Biochemist: Our target is a DUF968 domain-containing protein from Flavobacteriaceae, and the sequence below may be only one domain of it. The binder is a 79-residue minibinder.
Target sequence: MKEKRIQSRKHLEFVCSLDCCIKDISCQGPIQAHHLLKPWIGSRGMGMRADDRNAIPLCFYHHAQLHTKYGNEERFFERYFRSPDYGRKLAASLWKKNN
Starting binder sequence: DPAIVLTPRQFREFAREEGLPPDLERDENVLAVLRRLLRVSIRMARRFGLPPGTVEVEVDWGGRRYRVTQPFDPSRPNQ

This is the structural model for those sequences.
Amino acid sequence: MKEKRIQSRKHLEFVCSLDCCIKDISCQGPIQAHHLLKPWIGSRGMGMRADDRNAIPLCFYHHAQLHTKYGNEERFFERYFRSPDYGRKLAASLWKKNN
Amino acid sequence: DPAIVLTPRQFREFAREEGLPPDLERDENVLAVLRRLLRVSIRMARRFGLPPGTVEVEVDWGGRRYRVTQPFDPSRPNQ
């Protein structure tokens, strides 16, 4: 059974209103709603990002580190929280808070 | 491609910090503020070495939805 994709601009606005989930002294730039590459819910179609339930707040600096230094979400969250699925847990928690 | 979706408070604060026009009842002034944030975001993307993608900034203001986007490709000047 295919899951229905959820798009919620209200949820993205909420995510962007939060501090960067890393929240250290290196944080720089506006907060982005980063859609997880490995979603906690739903699936990614070819060429599509995960739906909005999979959004977490990242500032520009840490979002860039994810791509340029780590290249892998699990390594990124392992480094910062010793928990490779931290982003998935956070995205789920943020969605449940707001729905 | 991440999205920047501003709250009205964040939008107003950014406009104030950048010294942009206070008359945000006009659509062109709202778009000018968003384009400034887009330009700032593109500079950061270049500085931090982000891969090619699209930068998107949105706000709901005065009952209207405003959105600006720009492709970003660090291998191409004048984008």
Where on the target does the binder sit, and how far can we trust what we say about it?

Structural biologist: The site has three parts. One target helix offers R9, L12, E13, C16 and S17. A loop and strand run from Q28 through P30 to H35, and a second helix contributes F60, Y61, H63, A64, H67 and T68. R49 sits on a loop nearby. So there is a greasy, aromatic patch around F60 and a charged corner around R9 and E13. Nothing here was measured in a lab: the structures are computed, and each effect is called from a structure prediction model's score for the interface.

Biochemist: The first design carries three replacements: L6→E in a loop, and M44→I and F48→W on the binder's second helix. What happens?

Structural biologist: Predicted binding is greatly reduced, so the starting design remains the baseline. There, M44 lies against the target's G29 and F60, F48 covers Q28, F60 and Y61, and L6 only grazes E13. With all three changed, the model no longer places the binder reliably. An acid at position 6 would sit near the acidic E13, which may hurt, but the three effects can't be separated.

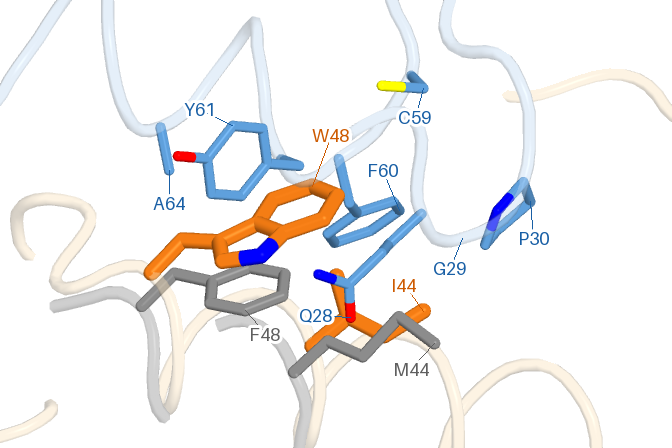
Close-up of F48→W and M44→I laid onto the starting design's pose, with old side chains gray, new ones orange, and target residues including G29, F60 and Y61 blue. Throughout, dashed lines are the polar contacts of just the one model drawn; the description keeps to bonds found in a majority of the models.

Biochemist: Next, F48→T on the same helix comes together with D60→W and R65→E, on two neighboring strands. How does that one do?

Structural biologist: It underperforms the baseline by a wide margin in silico, and is not kept. F48 gives up an aromatic ring for a small, polar side chain. D60 loses its acid, which forms a salt bridge with the target's R9. R65, a like charge close to R9, becomes an acid, which looks favorable on paper. The combination still leaves no dependable placement, and the model doesn't say which change is to blame.

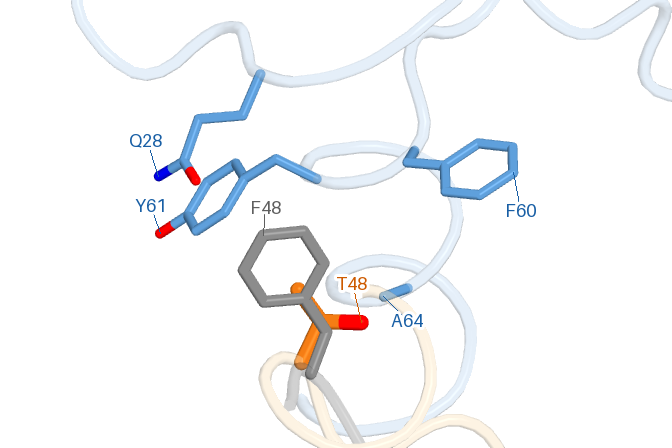
Close-up of F48→T, with target residues Q28, F60, Y61 and A64.

Biochemist: Now a single replacement, G49→L, in the loop just after the second helix. What is the effect of a side chain there?

Structural biologist: The modelled interaction becomes far weaker, and the baseline stands. G49 makes only slight contact with the target's T68, so little is lost directly. The likelier problem is bulk: leucine needs room that glycine doesn't, and the loop may not have it. The predicted placement is no longer reliable, so this remains an inference.

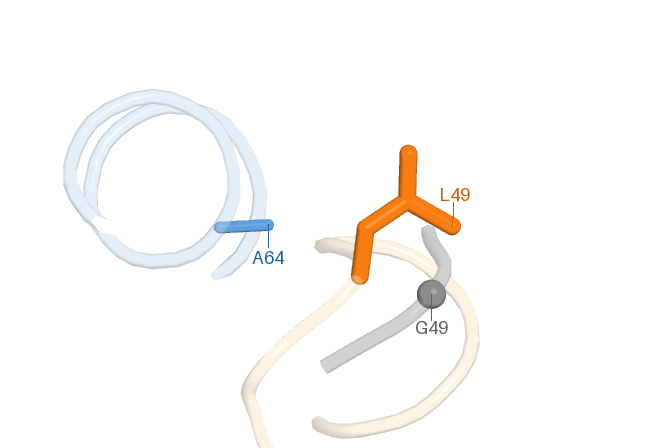
Close-up of G49→L laid onto the baseline's pose, with target residue A64.

Biochemist: Back to position 44, this time alone: M44→L. One greasy side chain replaces another. Does it matter?

Structural biologist: It does: predicted binding is improved, and this design becomes the baseline. M44 touches both G29 and F60, whereas L44 keeps only F60. Elsewhere, the binder's L50 now reaches the target's H63. Leucine is still well suited to a greasy surface like F60, and its shorter, branched shape may simply fit better there.

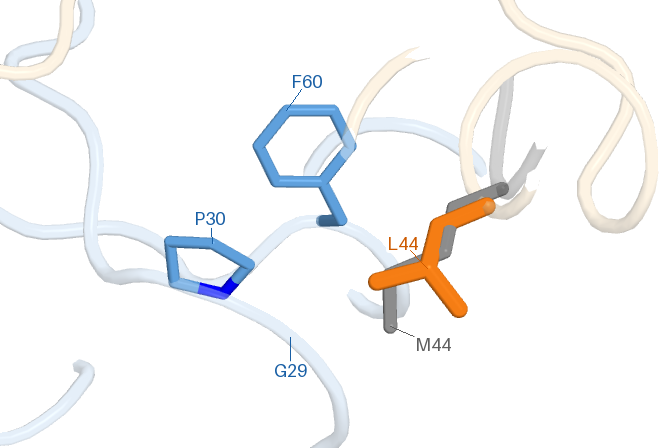
Close-up of M44→L, with target residues G29, P30 and F60.

Biochemist: Then P2→T, at the start of the binder's first strand, beside the target's Q32 and F60. What does threonine do?

Structural biologist: The design outperforms the baseline in silico and replaces it. T2 touches the same two residues as P2, while V5 further along the strand loses its contact with R9. The contact list therefore doesn't explain the gain. One possibility is that threonine, unlike proline, is at ease in a strand and has a hydroxyl to offer near the polar Q32.

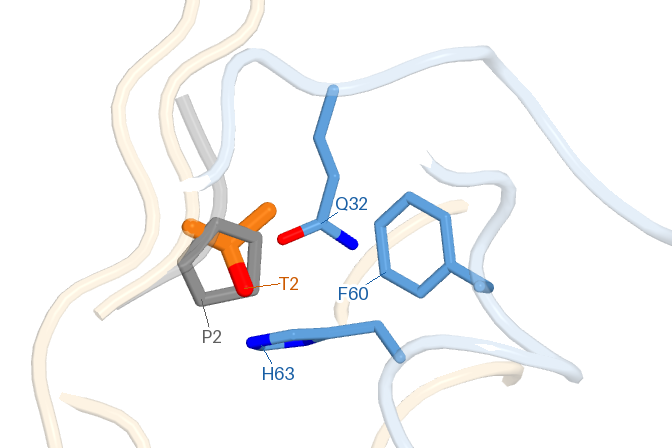
Close-up of P2→T, with target residues Q32, F60 and H63.

Biochemist: The next design combines Q10→T on the first helix with E58→R and V59→W on the second strand. Where does it land?

Structural biologist: Far below the baseline, which is unchanged; the model can't settle on a placement. Q10's side chain hydrogen-bonds to the backbone of the target's C16, and threonine is shorter. E58 forms a salt bridge with R9, so arginine there would set two positive charges against each other. V59 uses its backbone to hydrogen-bond to R9. Any of the three changes could be responsible.

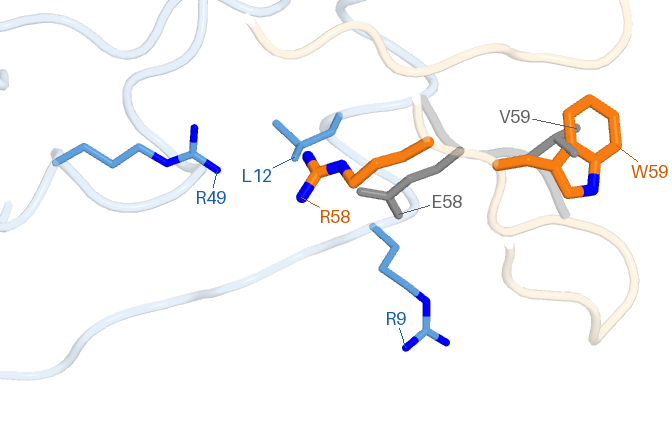
Close-up of E58→R and V59→W, with target residues R9, L12 and R49.

Biochemist: S41→F is a single replacement on the second helix, where the serine lies against F60. It puts an aromatic ring next to an aromatic ring. How is it predicted to bind?

Structural biologist: Much more weakly, so the baseline keeps its serine. F41 still touches F60 and adds P30, yet the hydrogen bond from Q10 to the backbone of C16 disappears. More greasy contact doesn't mean a better interface. The large ring may push the binder slightly out of place, at the expense of contacts farther away.

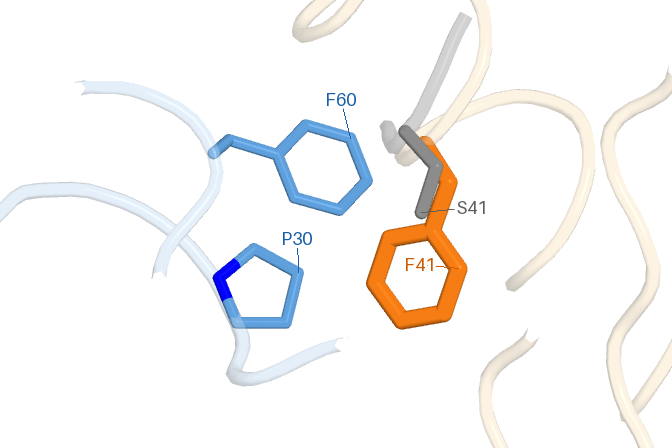
Close-up of S41→F, with target residues P30 and F60.

Biochemist: Another combination: L44→V on the helix, G49→Y in the loop and R65→K on the third strand. What does the model make of it?

Structural biologist: Predicted binding is heavily reduced, and the baseline stays. Valine is smaller than the leucine that meets F60, tyrosine brings bulk to the glycine position, and lysine keeps the positive charge near R9. The placement is again unreliable. G49→L failed on its own, so G49→Y is a reasonable suspect, but this design doesn't isolate it.

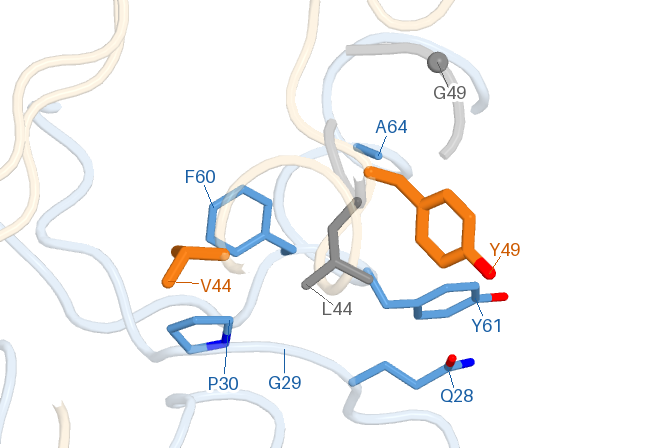
Close-up of L44→V and G49→Y laid onto the baseline's pose, with target residues including Q28, F60, Y61 and A64.

Biochemist: Three more replacements together: A3→H on the first strand, L50→M in the loop after the second helix, and R65→H on the third strand. What changes?

Structural biologist: The modelled interaction gets stronger, and this design is the new baseline. H3 keeps the backbone pairing with the target's A33. M50 touches H63, A64 and H67, where L50 touched only A64. H65 still lies against R9 but without arginine's full positive charge, which may ease a repulsion. D1 gains a salt bridge with R49 and V5 regains R9, while P51 loses H67 and E58 loses its salt bridge with R9. The credit belongs to the set, not to any one member.

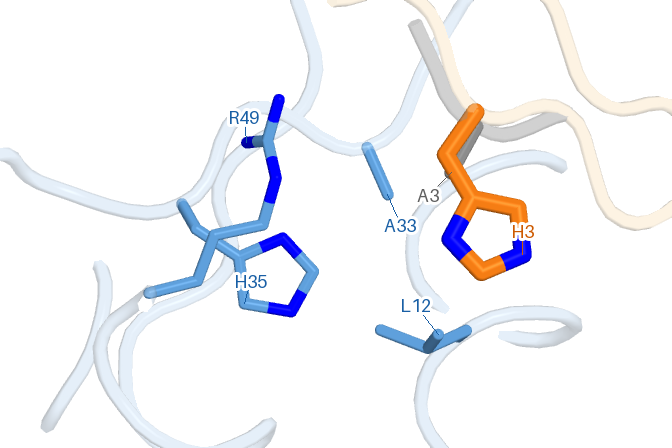
Close-up of A3→H, with target residues L12, A33, H35 and R49.

Biochemist: Position 3 again, now alone: H3→Q. Does the model distinguish the two side chains?

Structural biologist: Hardly. Predicted binding is unchanged, and the baseline keeps H3. Q3 retains the backbone pairing with A33 and adds a hydrogen bond to R49, but V5 loses its contact with R9. Those shifts may offset each other. The part that persists is the backbone contact, which doesn't depend on which of these side chains is present.

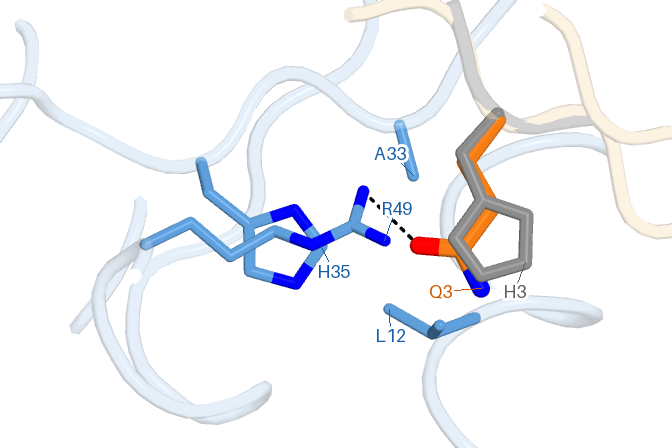
Close-up of H3→Q, with target residues L12, A33, H35 and R49.

Biochemist: L44→K puts a charge at the end of a long chain facing F60. What is the result?

Structural biologist: Predicted binding is reduced, though not as drastically as in the designs that lose their placement, and L44 stays in the baseline. K44 actually touches G29 as well as F60, while V5 loses R9. A likely reason is polarity: a lysine pays a price for holding its charge against a greasy ring.

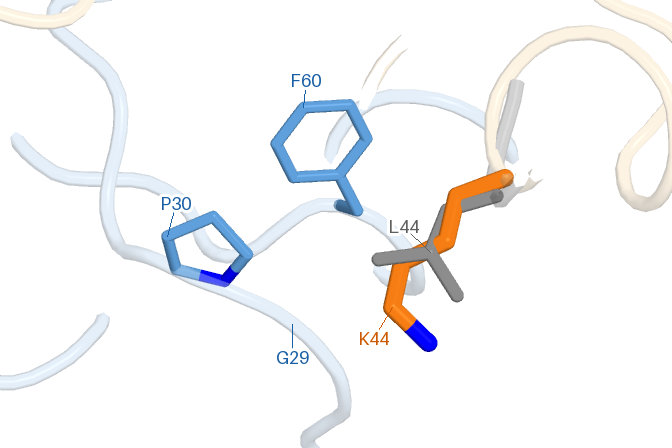
Close-up of L44→K, with target residues G29, P30 and F60.

Biochemist: And L44→F, with an aromatic ring at the same place?

Structural biologist: It comes out level with the baseline, which is kept. F44 spreads over Q28, G29, P30 and F60, and H3 gains a hydrogen bond to R49. Against that, D1 loses its salt bridge with R49 and I4 its contact with P30. The wider greasy contact may be paid for by those losses at the first strand.

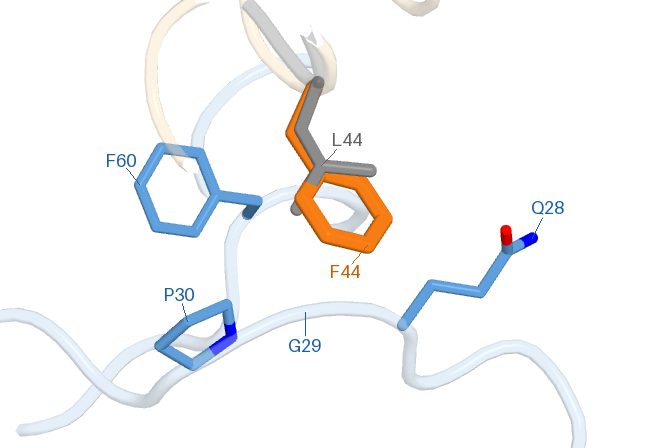
Close-up of L44→F, with target residues Q28, G29, P30 and F60.

Biochemist: T2→S trims one methyl group from the first strand. Is that noticeable?

Structural biologist: Not in the prediction: the two designs are equivalent, and T2 remains. S2 hydrogen-bonds to Q32 and still rests against F60, while V5 loses R9. Serine keeps the hydroxyl, which may be why so little changes.

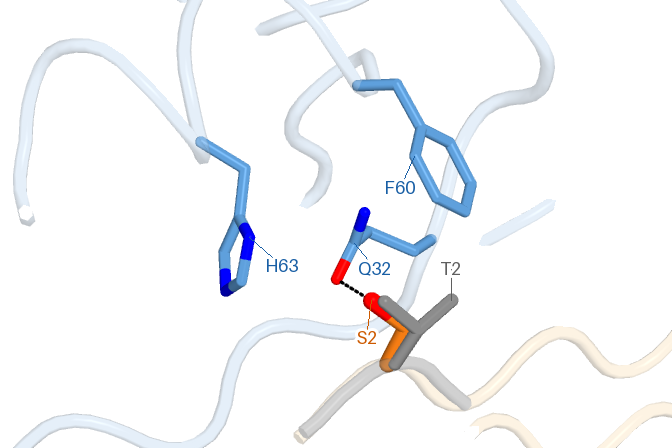
Close-up of T2→S, with target residues Q32, F60 and H63.

Biochemist: T7→K sits in a loop beside the acidic E13. Does a positive charge help there?

Structural biologist: Predicted binding stays the same, so the baseline is not replaced. K7 touches both E13 and S17, and Q10 also comes to lie against S17. The charges are complementary, but the model shows no salt bridge, and a lysine near the surface may gain little from such a contact.

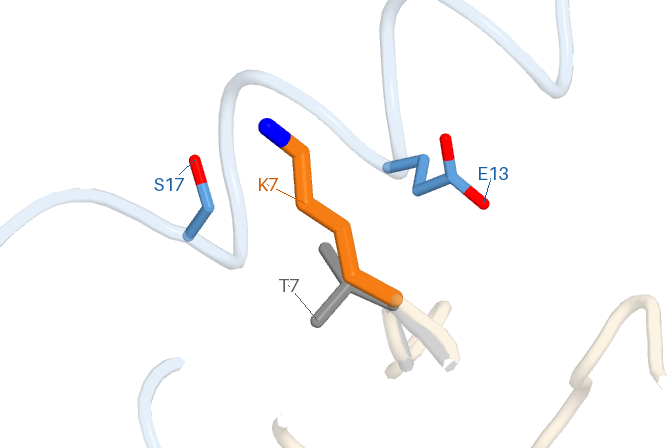
Close-up of T7→K, with target residues E13 and S17.

Biochemist: R47→H is on the second helix, where the arginine only just meets Q28. What follows?

Structural biologist: No real change in predicted binding, and the baseline keeps R47. H47 has no lasting contact with the target, while H3 picks up a hydrogen bond to R49. Since R47 contributes little to begin with, there is little to lose.

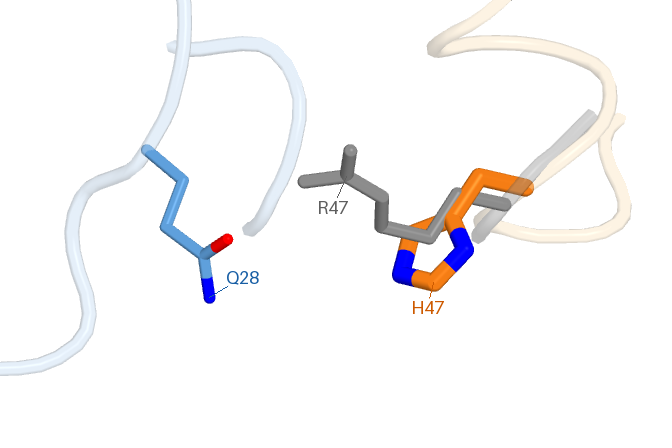
Close-up of R47→H, with target residue Q28.

Biochemist: E58→P places a proline on the second strand, where the glutamate now has just a slight contact with R9. How does it fare?

Structural biologist: Its predicted binding collapses, and the baseline stands. So small a contact can't account for so large an effect. Proline lacks the backbone NH that strands use for pairing, so the fold around this position probably suffers, including the neighboring residues that face R9.

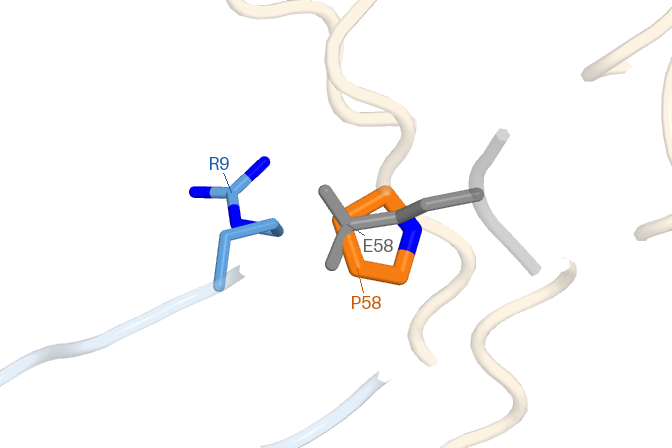
Close-up of E58→P, with target residue R9.

Biochemist: One design joins L44→S and F48→L on the second helix with H65→M on the third strand. What is the verdict?

Structural biologist: It falls far short of the baseline in silico and is set aside. S44 still touches F60, L48 loses Q28 but keeps F60, Y61 and A64, and M65 still meets R9. H3 and R47 even gain hydrogen bonds, to R49 and Q28, while V5 loses R9. The list looks mild for such a drop. Lost greasy and aromatic surface around F60 is a plausible cause, but the three replacements aren't separated.

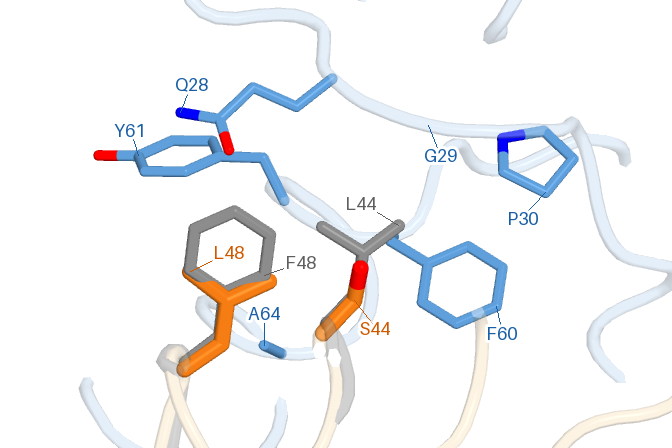
Close-up of F48→L and L44→S, with target residues including Q28, F60, Y61 and A64.

Biochemist: Finally, L37→M, near the start of the second helix and at the edge of P30. Anything there?

Structural biologist: Predicted binding is unchanged, and L37 stays. M37 makes a fuller contact with P30, but both side chains are greasy and the position is peripheral, so the extra touch seems to count for little.

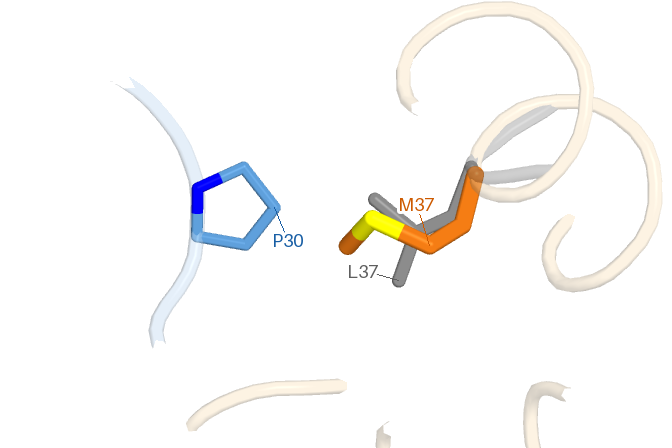
Close-up of L37→M, with target residue P30.

Biochemist: Which design is best overall, then?

Structural biologist: The one with A3→H, L50→M and R65→H added to M44→L and P2→T. Its predicted binding is far better than the starting design's, and the model is confident of its interface.
Best binder sequence: DTHIVLTPRQFREFAREEGLPPDLERDENVLAVLRRLLRVSIRLARRFGMPPGTVEVEVDWGGRHYRVTQPFDPSRPNQ

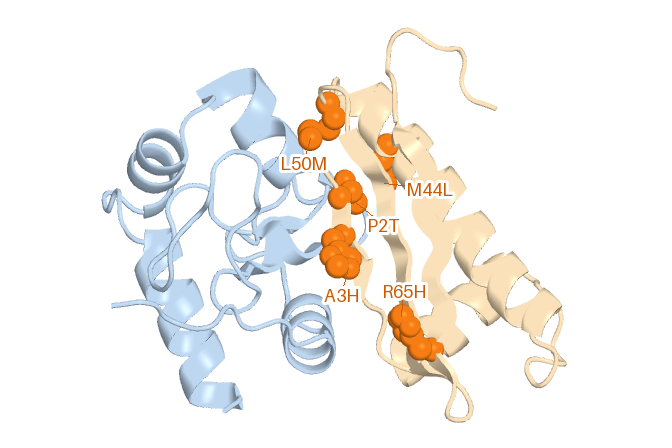
The whole final complex, with the target pale blue, the binder pale orange, and the side chains that differ from the start shown as orange spheres.

Biochemist: So what does this target want from a binder?

Structural biologist: Above all, the predictions favor a greasy surface over F60. Position 44 carries part of it: leucine outperforms methionine, phenylalanine matches leucine, and lysine is worse. F48 covers F60, Y61 and A64, and every design that changes it does badly, though always alongside other replacements. At position 41 a small serine is favored, since phenylalanine there is strongly disfavored even with more contact.

Biochemist: And away from that patch?

Structural biologist: On the first strand, threonine or serine suits position 2 beside Q32 and F60, and position 3 pairs through its backbone with A33, with histidine and glutamine equally good. Near R9, an acid at position 60 makes a salt bridge, and histidine at 65 belongs to a set that improves the prediction, as does methionine at 50 against H63, A64 and H67. Q10's hydrogen bond to C16 looks worth keeping, though its replacement was never examined alone.

Biochemist: What should a designer avoid?

Structural biologist: The predictions speak against leucine at G49, and probably other bulk there, and against proline at position 58 in the strand. They also advise against judging a replacement by its contacts alone: several designs gain contacts here without any gain in predicted binding. Whether any of these designs truly binds remains unknown until someone measures it.